Side-chain swaps in an antibody against a DUF6593 protein

Let's begin with a lysine. It sits on a strand of our target, a DUF6593 domain-containing protein from Physalacriaceae, where two loops of an antibody Fv meet it through hydrogen bonds and a salt bridge. Nothing here has been assayed: every structure and every effect on binding is a model's prediction.

Here is the target: MSQNASLILTLQPDNPCNTTITDQDDSGKTLYQVYTLYEPSVTTFVKNGAGDIIASWEWREIRSDIITLLGASPTPVSSWLKKSIVPLKDTVTFEDHAGRKYKWKGNGPGLSFELYREDDKIQPIARFRKSRRTADSTYTLAQLIFDERGEEIRDLIVISFLVLEKSRRETENSTVNRADVRALPAFSF

And here is the starting antibody: VH: QVQLVQSGAEVKKPGASVKVSCKASGYIFLGFNLNWMRQAPGQGLEWMGWIEPPRGIKTYADKFQGRVTFTLDTSISTAYMELSRLRSDDTAVYYCARFNYYKLPGSDDPGIWGQGTLVTVSS VL: DVVMTQSPLSLPVTLGQPASISCRSSQSLLRILGVSLLHWYLQKPGQSPQLLIYLASNRASGVPDRFSGSGSGTDFTLKISRVEAEDVGVYYCMQSSQLPKTFGQGTKLEIK

Computed backbone of the complex, before any changes:
Amino acid sequence: MSQNASLILTLQPDNPCNTTITDQDDSGKTLYQVYTLYEPSVTTFVKNGAGDIIASWEWREIRSDIITLLGASPTPVSSWLKKSIVPLKDTVTFEDHAGRKYKWKGNGPGLSFELYREDDKIQPIARFRKSRRTADSTYTLAQLIFDERGEEIRDLIVISFLVLEKSRRETENSTVNRADVRALPAFSF
Amino acid sequence: QVQLVQSGAEVKKPGASVKVSCKASGYIFLGFNLNWMRQAPGQGLEWMGWIEPPRGIKTYADKFQGRVTFTLDTSISTAYMELSRLRSDDTAVYYCARFNYYKLPGSDDPGIWGQGTLVTVSS
Amino acid sequence: DVVMTQSPLSLPVTLGQPASISCRSSQSLLRILGVSLLHWYLQKPGQSPQLLIYLASNRASGVPDRFSGSGSGTDFTLKISRVEAEDVGVYYCMQSSQLPKTFGQGTKLEIK
């Protein structure tokens, strides 16, 4: 079943706050641009392939970041991406515009995110593979891998992944990459 | 107030090039794509591409690929569009615009168009 | 390329009467985050286009509430509840779901 992926996106560089996300199989067609501006406040933006901003989140030091999704009012990330109240559980849930529920697993140090629909706890609809070195001194790029069900809500998956992966890396001291902007005061606590 | 101010009208001969400037004022120049459109006399609007300050990432519509170049001078908040090997059917008003379909926190920033630059190509 | 088709192309209207403009896309516009990437512009005589409606149904800042947009997928409508003299011009729909960004042909609104 290794051939069930219907879409593979690559992140270059491997940094959820500053990256270009491309279709691996379409000559590197850009599907998202992710960037962070530091004034007047520290805010990460996601543009789609047409260059339009579809989401942003303002980094906050103490309270949850404020996310604005295209077509919606600003809201705390914690109101949208709901962490489990069970201590040490690595799951985060959210809903799509039709009210269907999804669960990210892997919100913890050293873990990699996998996304499930509520009605299928066995087959993830999207998963993240971290960048890695190969034996011949090349790098496999970081990837978001989708099946057909994941493609239906691709934008939500990309945006939720980026927000969660930023937070996961801030908690995980051993996960430092070249494009990580975590050195800024908003995340160094 | 937010403005995009373009350079003045130009008359060119076929085969020449034209460079239109678009100076931004009153808004944060960073991170928003600056789009270029044109409108032939009596015709509709046509998208030519965009450039993103300050990184200079750009995309050209296929029709103009190889004839158009977008550049920036971020020190003066100005973008440029250069169209080469002009033909008579390049006669049009050329616009720069920032599309804003997205409400930033603390901003109520409408889609902004420059006033337009008429380029006339005639022998 | 996504073809945007407007109807009618010419729209004479009596002052104070309603007006309606249709826009149809050749492909379903991508519904990013539950919204349609379809926008409406007005180009008044001698002016640059100005944004009226974004994401199918949201009025841009400063746009009077007599303007409204509706629709989803491939079929969209702009309505003016009572046409005023200042509403004269050419109305364009535009999609931003795919590159190249494309406009409808325009609908010229005139007062009878």

Antibody residues carry VH or VL, and all others belong to the target. Numbering runs sequentially along each chain. Each candidate is built on, and compared with, the best so far, our working design.

1. We start with VL Val35Asp in CDR-L1, where the valine rests against Leu70. If this swap is made, binding is likely to be far poorer. No reliable pose emerges, but burying a charge against a leucine would plausibly be costly.

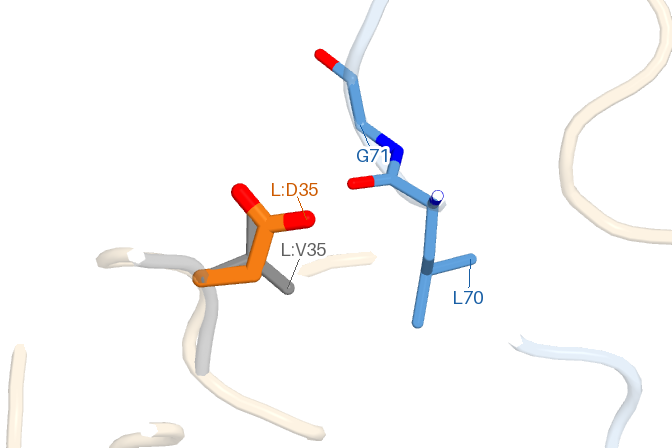
VL Val35Asp, overlaid on the earlier pose near Leu70 and Gly71, with the old side chain gray, the new one orange and target residues blue. Dashes in these pictures mark polar contacts in a single prediction; a bond that most other predictions lack is treated as absent in the text.

2. Next comes VH Phe32Lys + VH Glu52His + VH Tyr101His. The old residues respectively touch Ile53, form the salt bridge with Lys47 and lie against Asp52. As a result of these swaps, much of the predicted affinity is lost. The binding geometry is uncertain, and we cannot single out a culprit.

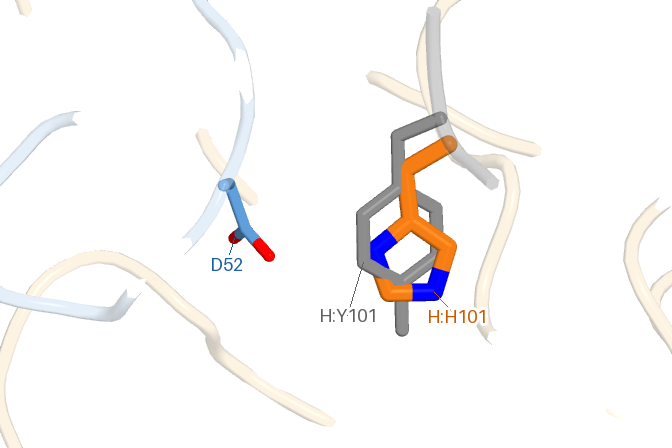
VH Tyr101His, overlaid on the earlier pose beside Asp52.

3. VL Leu55Phe changes a CDR-L2 residue that also leans on Leu70. With phenylalanine in place, the antibody is predicted to fall far short of the working design. The model cannot place it confidently; perhaps the ring is too bulky here.

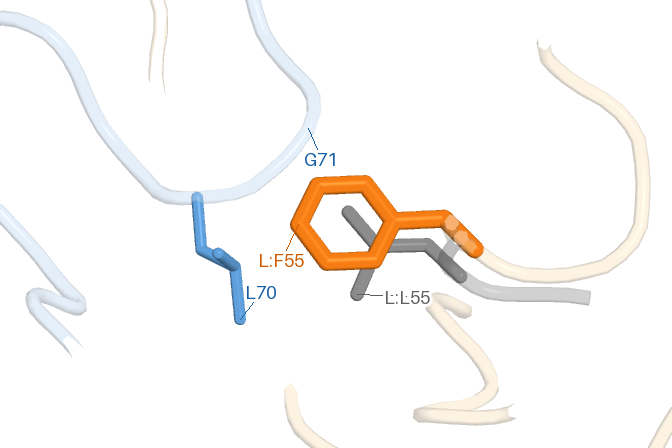
VL Leu55Phe beside Leu70 and Gly71.

4. Now take VH Glu52Leu + VH Arg55Phe + VL Leu33Ile. The glutamate pairs with Lys47, the arginine holds a like charge near that lysine, and the leucine touches Leu69 and Leu156. A quick look at the prediction: this seems to hurt binding. Losing the salt bridge may contribute, though the pose is unreliable and the swaps came together.

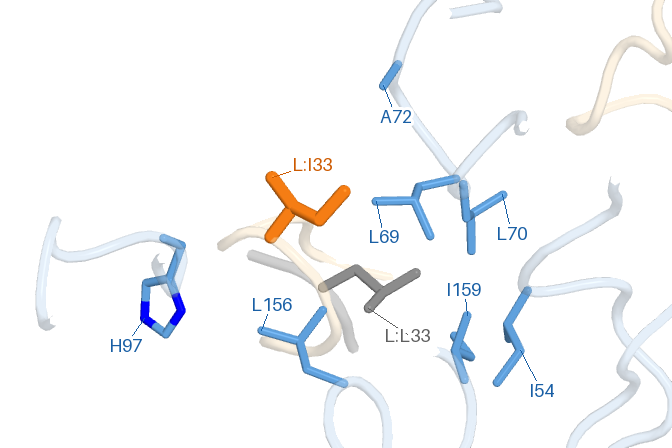
VL Leu33Ile with nearby Leu69, Leu70, Leu156 and Ile159.

5. VH Arg55Pro, in CDR-H2, changes only that arginine near Lys47. Against our target, this candidate is computed to be a far worse binder than the working design. We have no dependable pose, but proline may distort the loop, or the arginine may offer something that outweighs the charge repulsion.

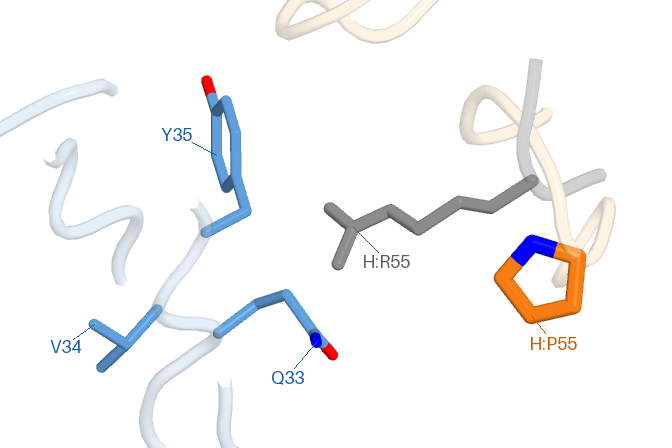
VH Arg55Pro near Gln33, Val34 and Tyr35.

6. Consider VH Phe32Val + VH Tyr102Arg + VL Leu55Ile. The phenylalanine touches Ile53 and the leucine Leu70. The tyrosine lies across Ile53, Ala55, Ser56, Thr68 and Leu70, hydrogen bonding to Ser56 and Thr68. If we make these swaps, binding is likely to be much poorer. No pose is trustworthy; a charge on that largely nonpolar patch is one possible cause among several.

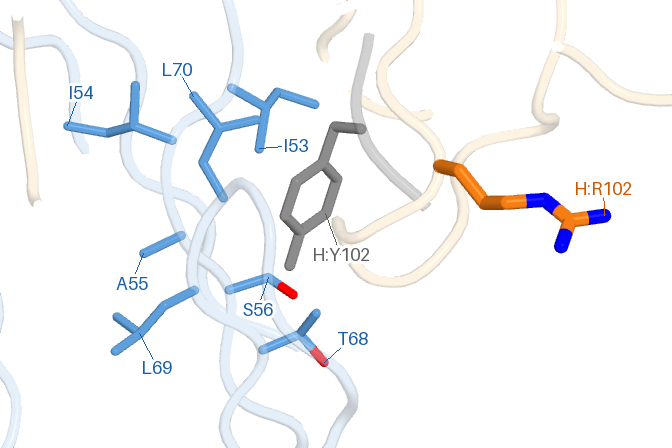
VH Tyr102Arg, overlaid on the earlier pose near Ile53, Ala55, Ser56 and Thr68.

7. VL Ser96Gly removes a CDR-L3 hydroxyl that hydrogen bonds to Asp52. As a result, predicted affinity drops steeply. The new contacts are uncertain, but glycine cannot make that side-chain bond and may also loosen the loop.

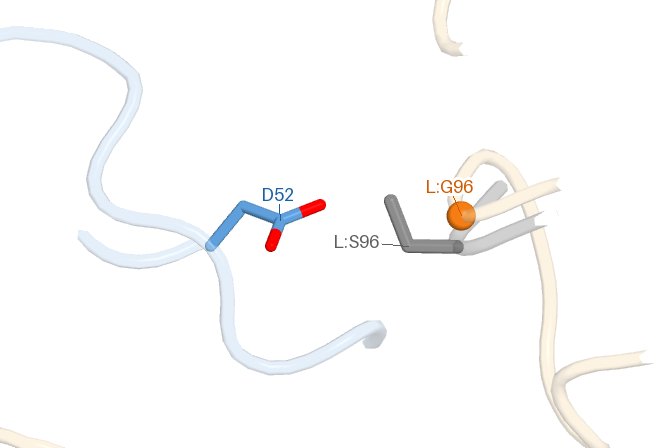
VL Ser96Gly beside Asp52.

8. VL Leu33Phe replaces the CDR-L1 leucine lying against Leu69 and Leu156. With this swap in place, the modelled antibody appears to underperform the working design badly. Lacking a firm pose, we can only infer that shape matters here as well as hydrophobicity.

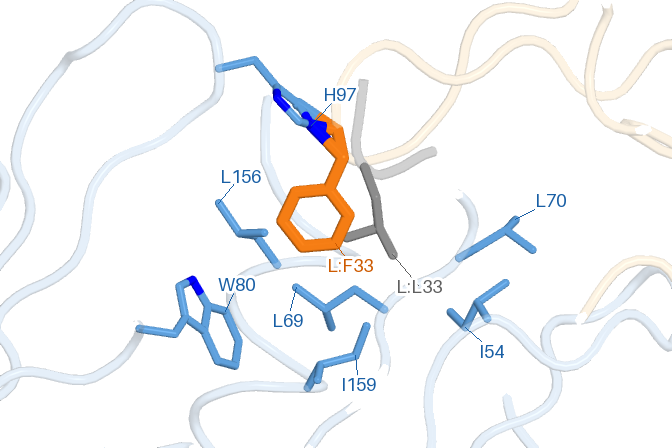
VL Leu33Phe with nearby Leu69, Trp80, Leu156 and Ile159.

9. VH Tyr101Ile alters the CDR-H3 ring that rests on Asp52. Our quick reading of the prediction: it seems to hurt binding severely, so the starting antibody remains our working design. The pose is unresolved, but a branched side chain may be a poor substitute for tyrosine's broad face.

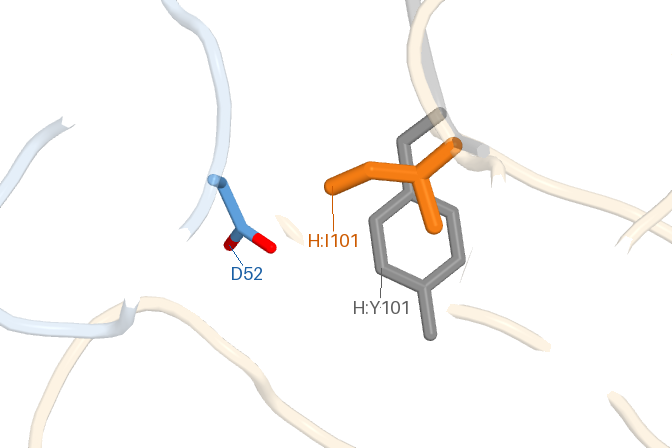
VH Tyr101Ile beside Asp52.

10. VH Leu30Val shortens a CDR-H1 side chain that touches Leu37. For this target, the candidate is a better predicted binder, and it becomes the working design. Valine only grazes Leu37 and Phe187, and VH Asn33 stops resting on Gly51. These contacts don't explain the gain.

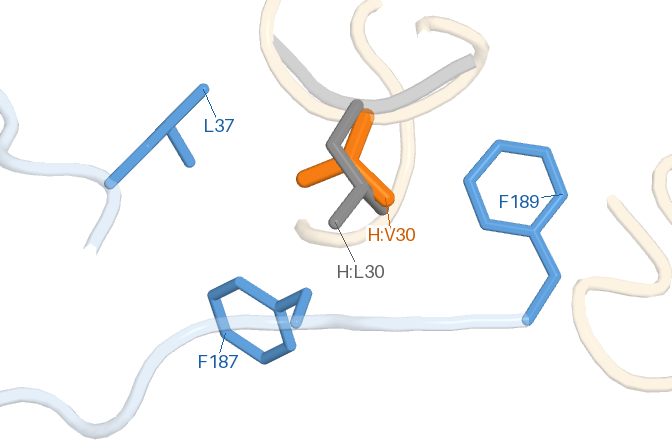
VH Leu30Val near Leu37, Phe187 and Phe189.

11. VH Tyr102Ile takes us back to CDR-H3, where the tyrosine, in the current working design, rests on Ile53. If this swap is made, binding is likely to be better, so we keep it. Isoleucine meets Ile53, Ala55, Thr68 and Leu70, suggesting that a compact hydrophobic group suits this patch. Elsewhere, VH Ile28 reaches Phe189, VH Asn33 regains Gly51, and VL Ile32 trades His97 and Ile153 for Leu70.

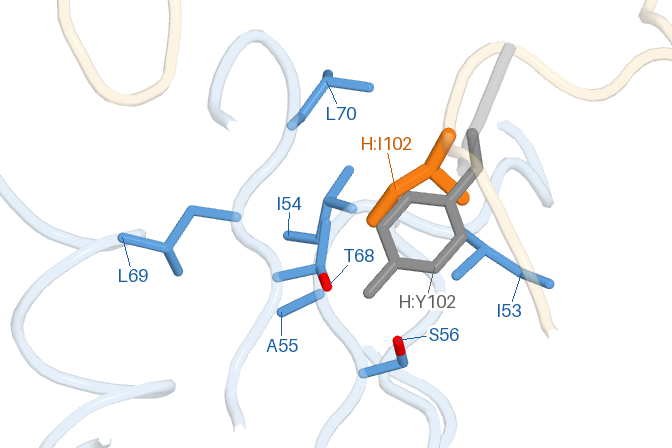
VH Tyr102Ile with Ile53, Ala55, Thr68 and Leu70.

12. Now look at VH Val30Leu + VH Gly31Ile + VL Ile32Ser. The valine brushes Leu37, the glycine's backbone hydrogen bonds to Tyr35 and Lys47, and the VL isoleucine touches Leu70, Asp155 and Leu156. As a result of these swaps, predicted affinity is gained, and all three go forward. VH Ile31 covers Leu37 and Phe45 while keeping the backbone bond to Lys47; the restored VH Leu30 makes only glancing contact. VL Ser32 touches Ile153, bonds through its backbone to His97, and hydrogen bonds to the backbone of Asp155. VH Pro54 also gains Tyr35, and VL Leu33 exchanges Leu69 for Asp155. Added hydrophobic cover and a polar partner for the helix could both help, but we cannot apportion the credit.

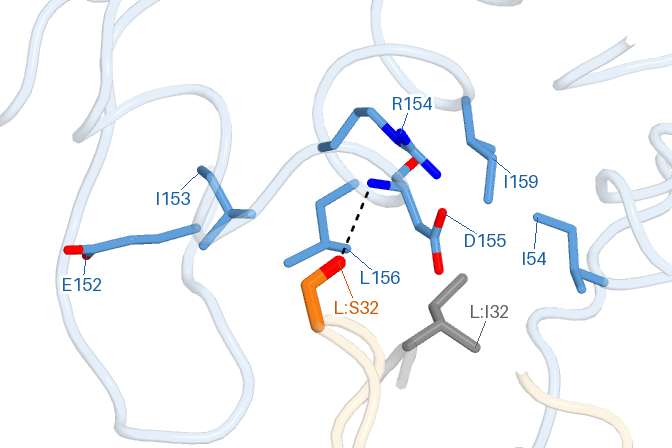
VL Ile32Ser near Ile153, Asp155 and Leu156.

13. VL Arg31Ser replaces a CDR-L1 arginine that forms a salt bridge with Asp155 while sitting near Arg154. With serine in place, the antibody is predicted to outbind the working design, and we carry it forward. The new serine hardly reaches Asp155, but neighbouring VL Ser32 now nestles against that aspartate and hydrogen bonds to its side chain, giving up His97. Relief of repulsion from Arg154, together with this rearrangement, may outweigh the lost bridge.

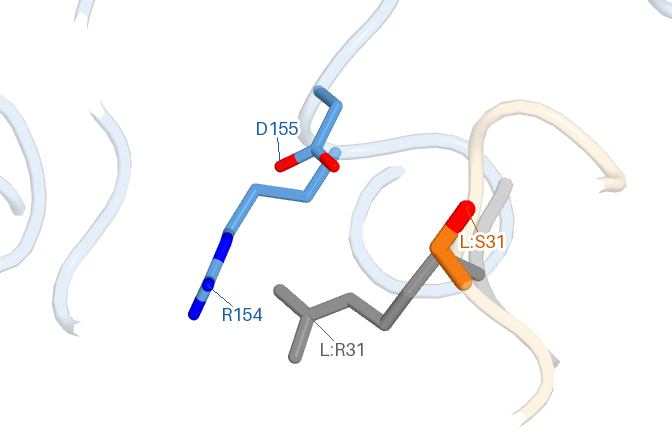
VL Arg31Ser beside Arg154 and Asp155.

14. VH Lys103Thr changes a CDR-H3 lysine that skims Thr68 and Ser73. At a glance, the prediction seems neutral for binding, so the lysine stays. Threonine touches Pro74, and VH Glu52 gains a hydrogen bond to Gln33. The position is probably too peripheral to matter much.

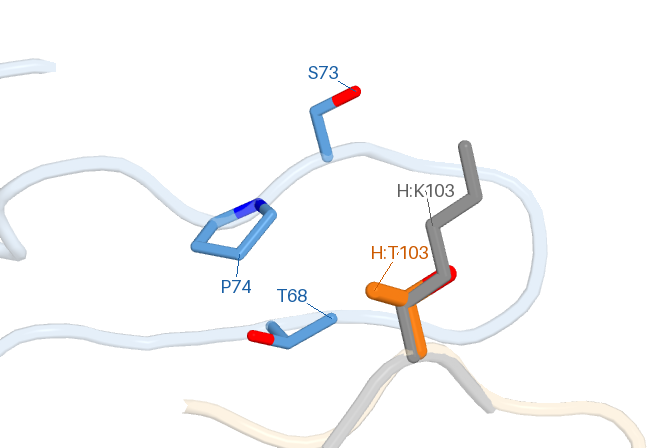
VH Lys103Thr near Thr68, Ser73 and Pro74.

15. VH Ile102Glu replaces the isoleucine now resting on Ile53, Ala55 and Thr68. Toward our target, this candidate is predicted to bind far worse than the working design, and we set it aside. Glutamate finds no lasting contact, while VH Asn33, VH Trp50 and VH Glu52 lose interactions despite gains elsewhere. Presumably this patch cannot repay the cost of stripping water from a carboxylate.

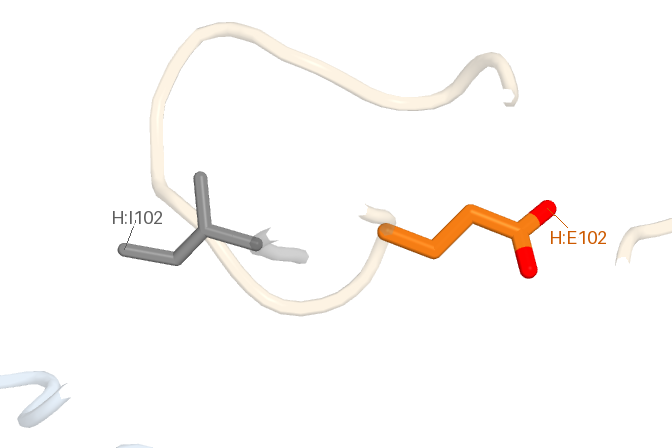
VH Ile102Glu, with the old binder overlaid on the new pose and no target residue near enough to draw.

16. VH Ile57Val trims a CDR-H2 residue that lightly touches Thr20 and Gln33. If we make this swap, binding is likely to be comparable, and the working design stands. Valine holds no steady contact, and neighbouring interactions shift, suggesting that the extra methyl group contributes little.

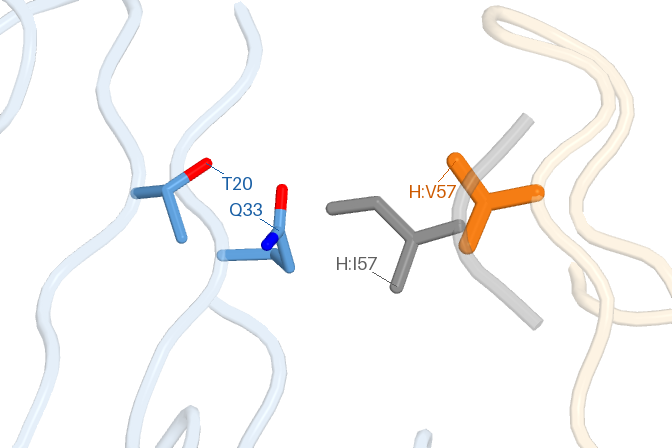
VH Ile57Val near Thr20 and Gln33.

Our best design is therefore candidate 13, carrying VH Gly31Ile + VH Tyr102Ile + VL Arg31Ser + VL Ile32Ser. It is predicted to bind far better than the start, and its interface is modelled with confidence.

Here is its sequence: VH: QVQLVQSGAEVKKPGASVKVSCKASGYIFLIFNLNWMRQAPGQGLEWMGWIEPPRGIKTYADKFQGRVTFTLDTSISTAYMELSRLRSDDTAVYYCARFNYIKLPGSDDPGIWGQGTLVTVSS VL: DVVMTQSPLSLPVTLGQPASISCRSSQSLLSSLGVSLLHWYLQKPGQSPQLLIYLASNRASGVPDRFSGSGSGTDFTLKISRVEAEDVGVYYCMQSSQLPKTFGQGTKLEIK

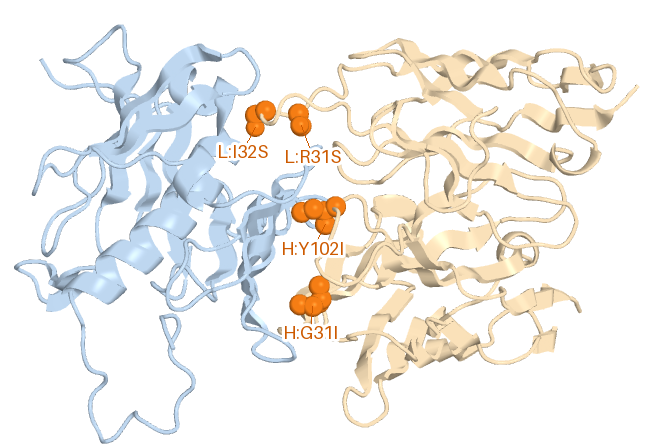
The final complex, with the target pale blue, the antibody pale orange and side chains that differ from the start as orange spheres.

So what does this target want? The predictions favor compact hydrophobic side chains on its nonpolar patches: isoleucine at VH 102 over Ile53, Ala55 and Thr68, VL Val35 and VL Leu55 against Leu70, and VL Leu33 against Leu156 and Ile159. Beside Arg154 and Asp155, they favor a small, neutral serine at VL 31. Serine at VL 32 and isoleucine at VH 31, over Leu37 and Phe45, are supported only as part of a combination.

They also favor keeping VH Tyr101 and VL Ser96 near Asp52, along with VH Arg55. The lysine we began with, Lys47, ends up held by hydrogen bonds from VH Asn33 and the VH Ile31 backbone, while VH 57 and VH 103 appear to allow some freedom. What the predictions disfavor is negative charge at VH 102 or VL 35, phenylalanine's bulk at VL 33 or VL 55, proline at VH 55 and glycine at VL 96.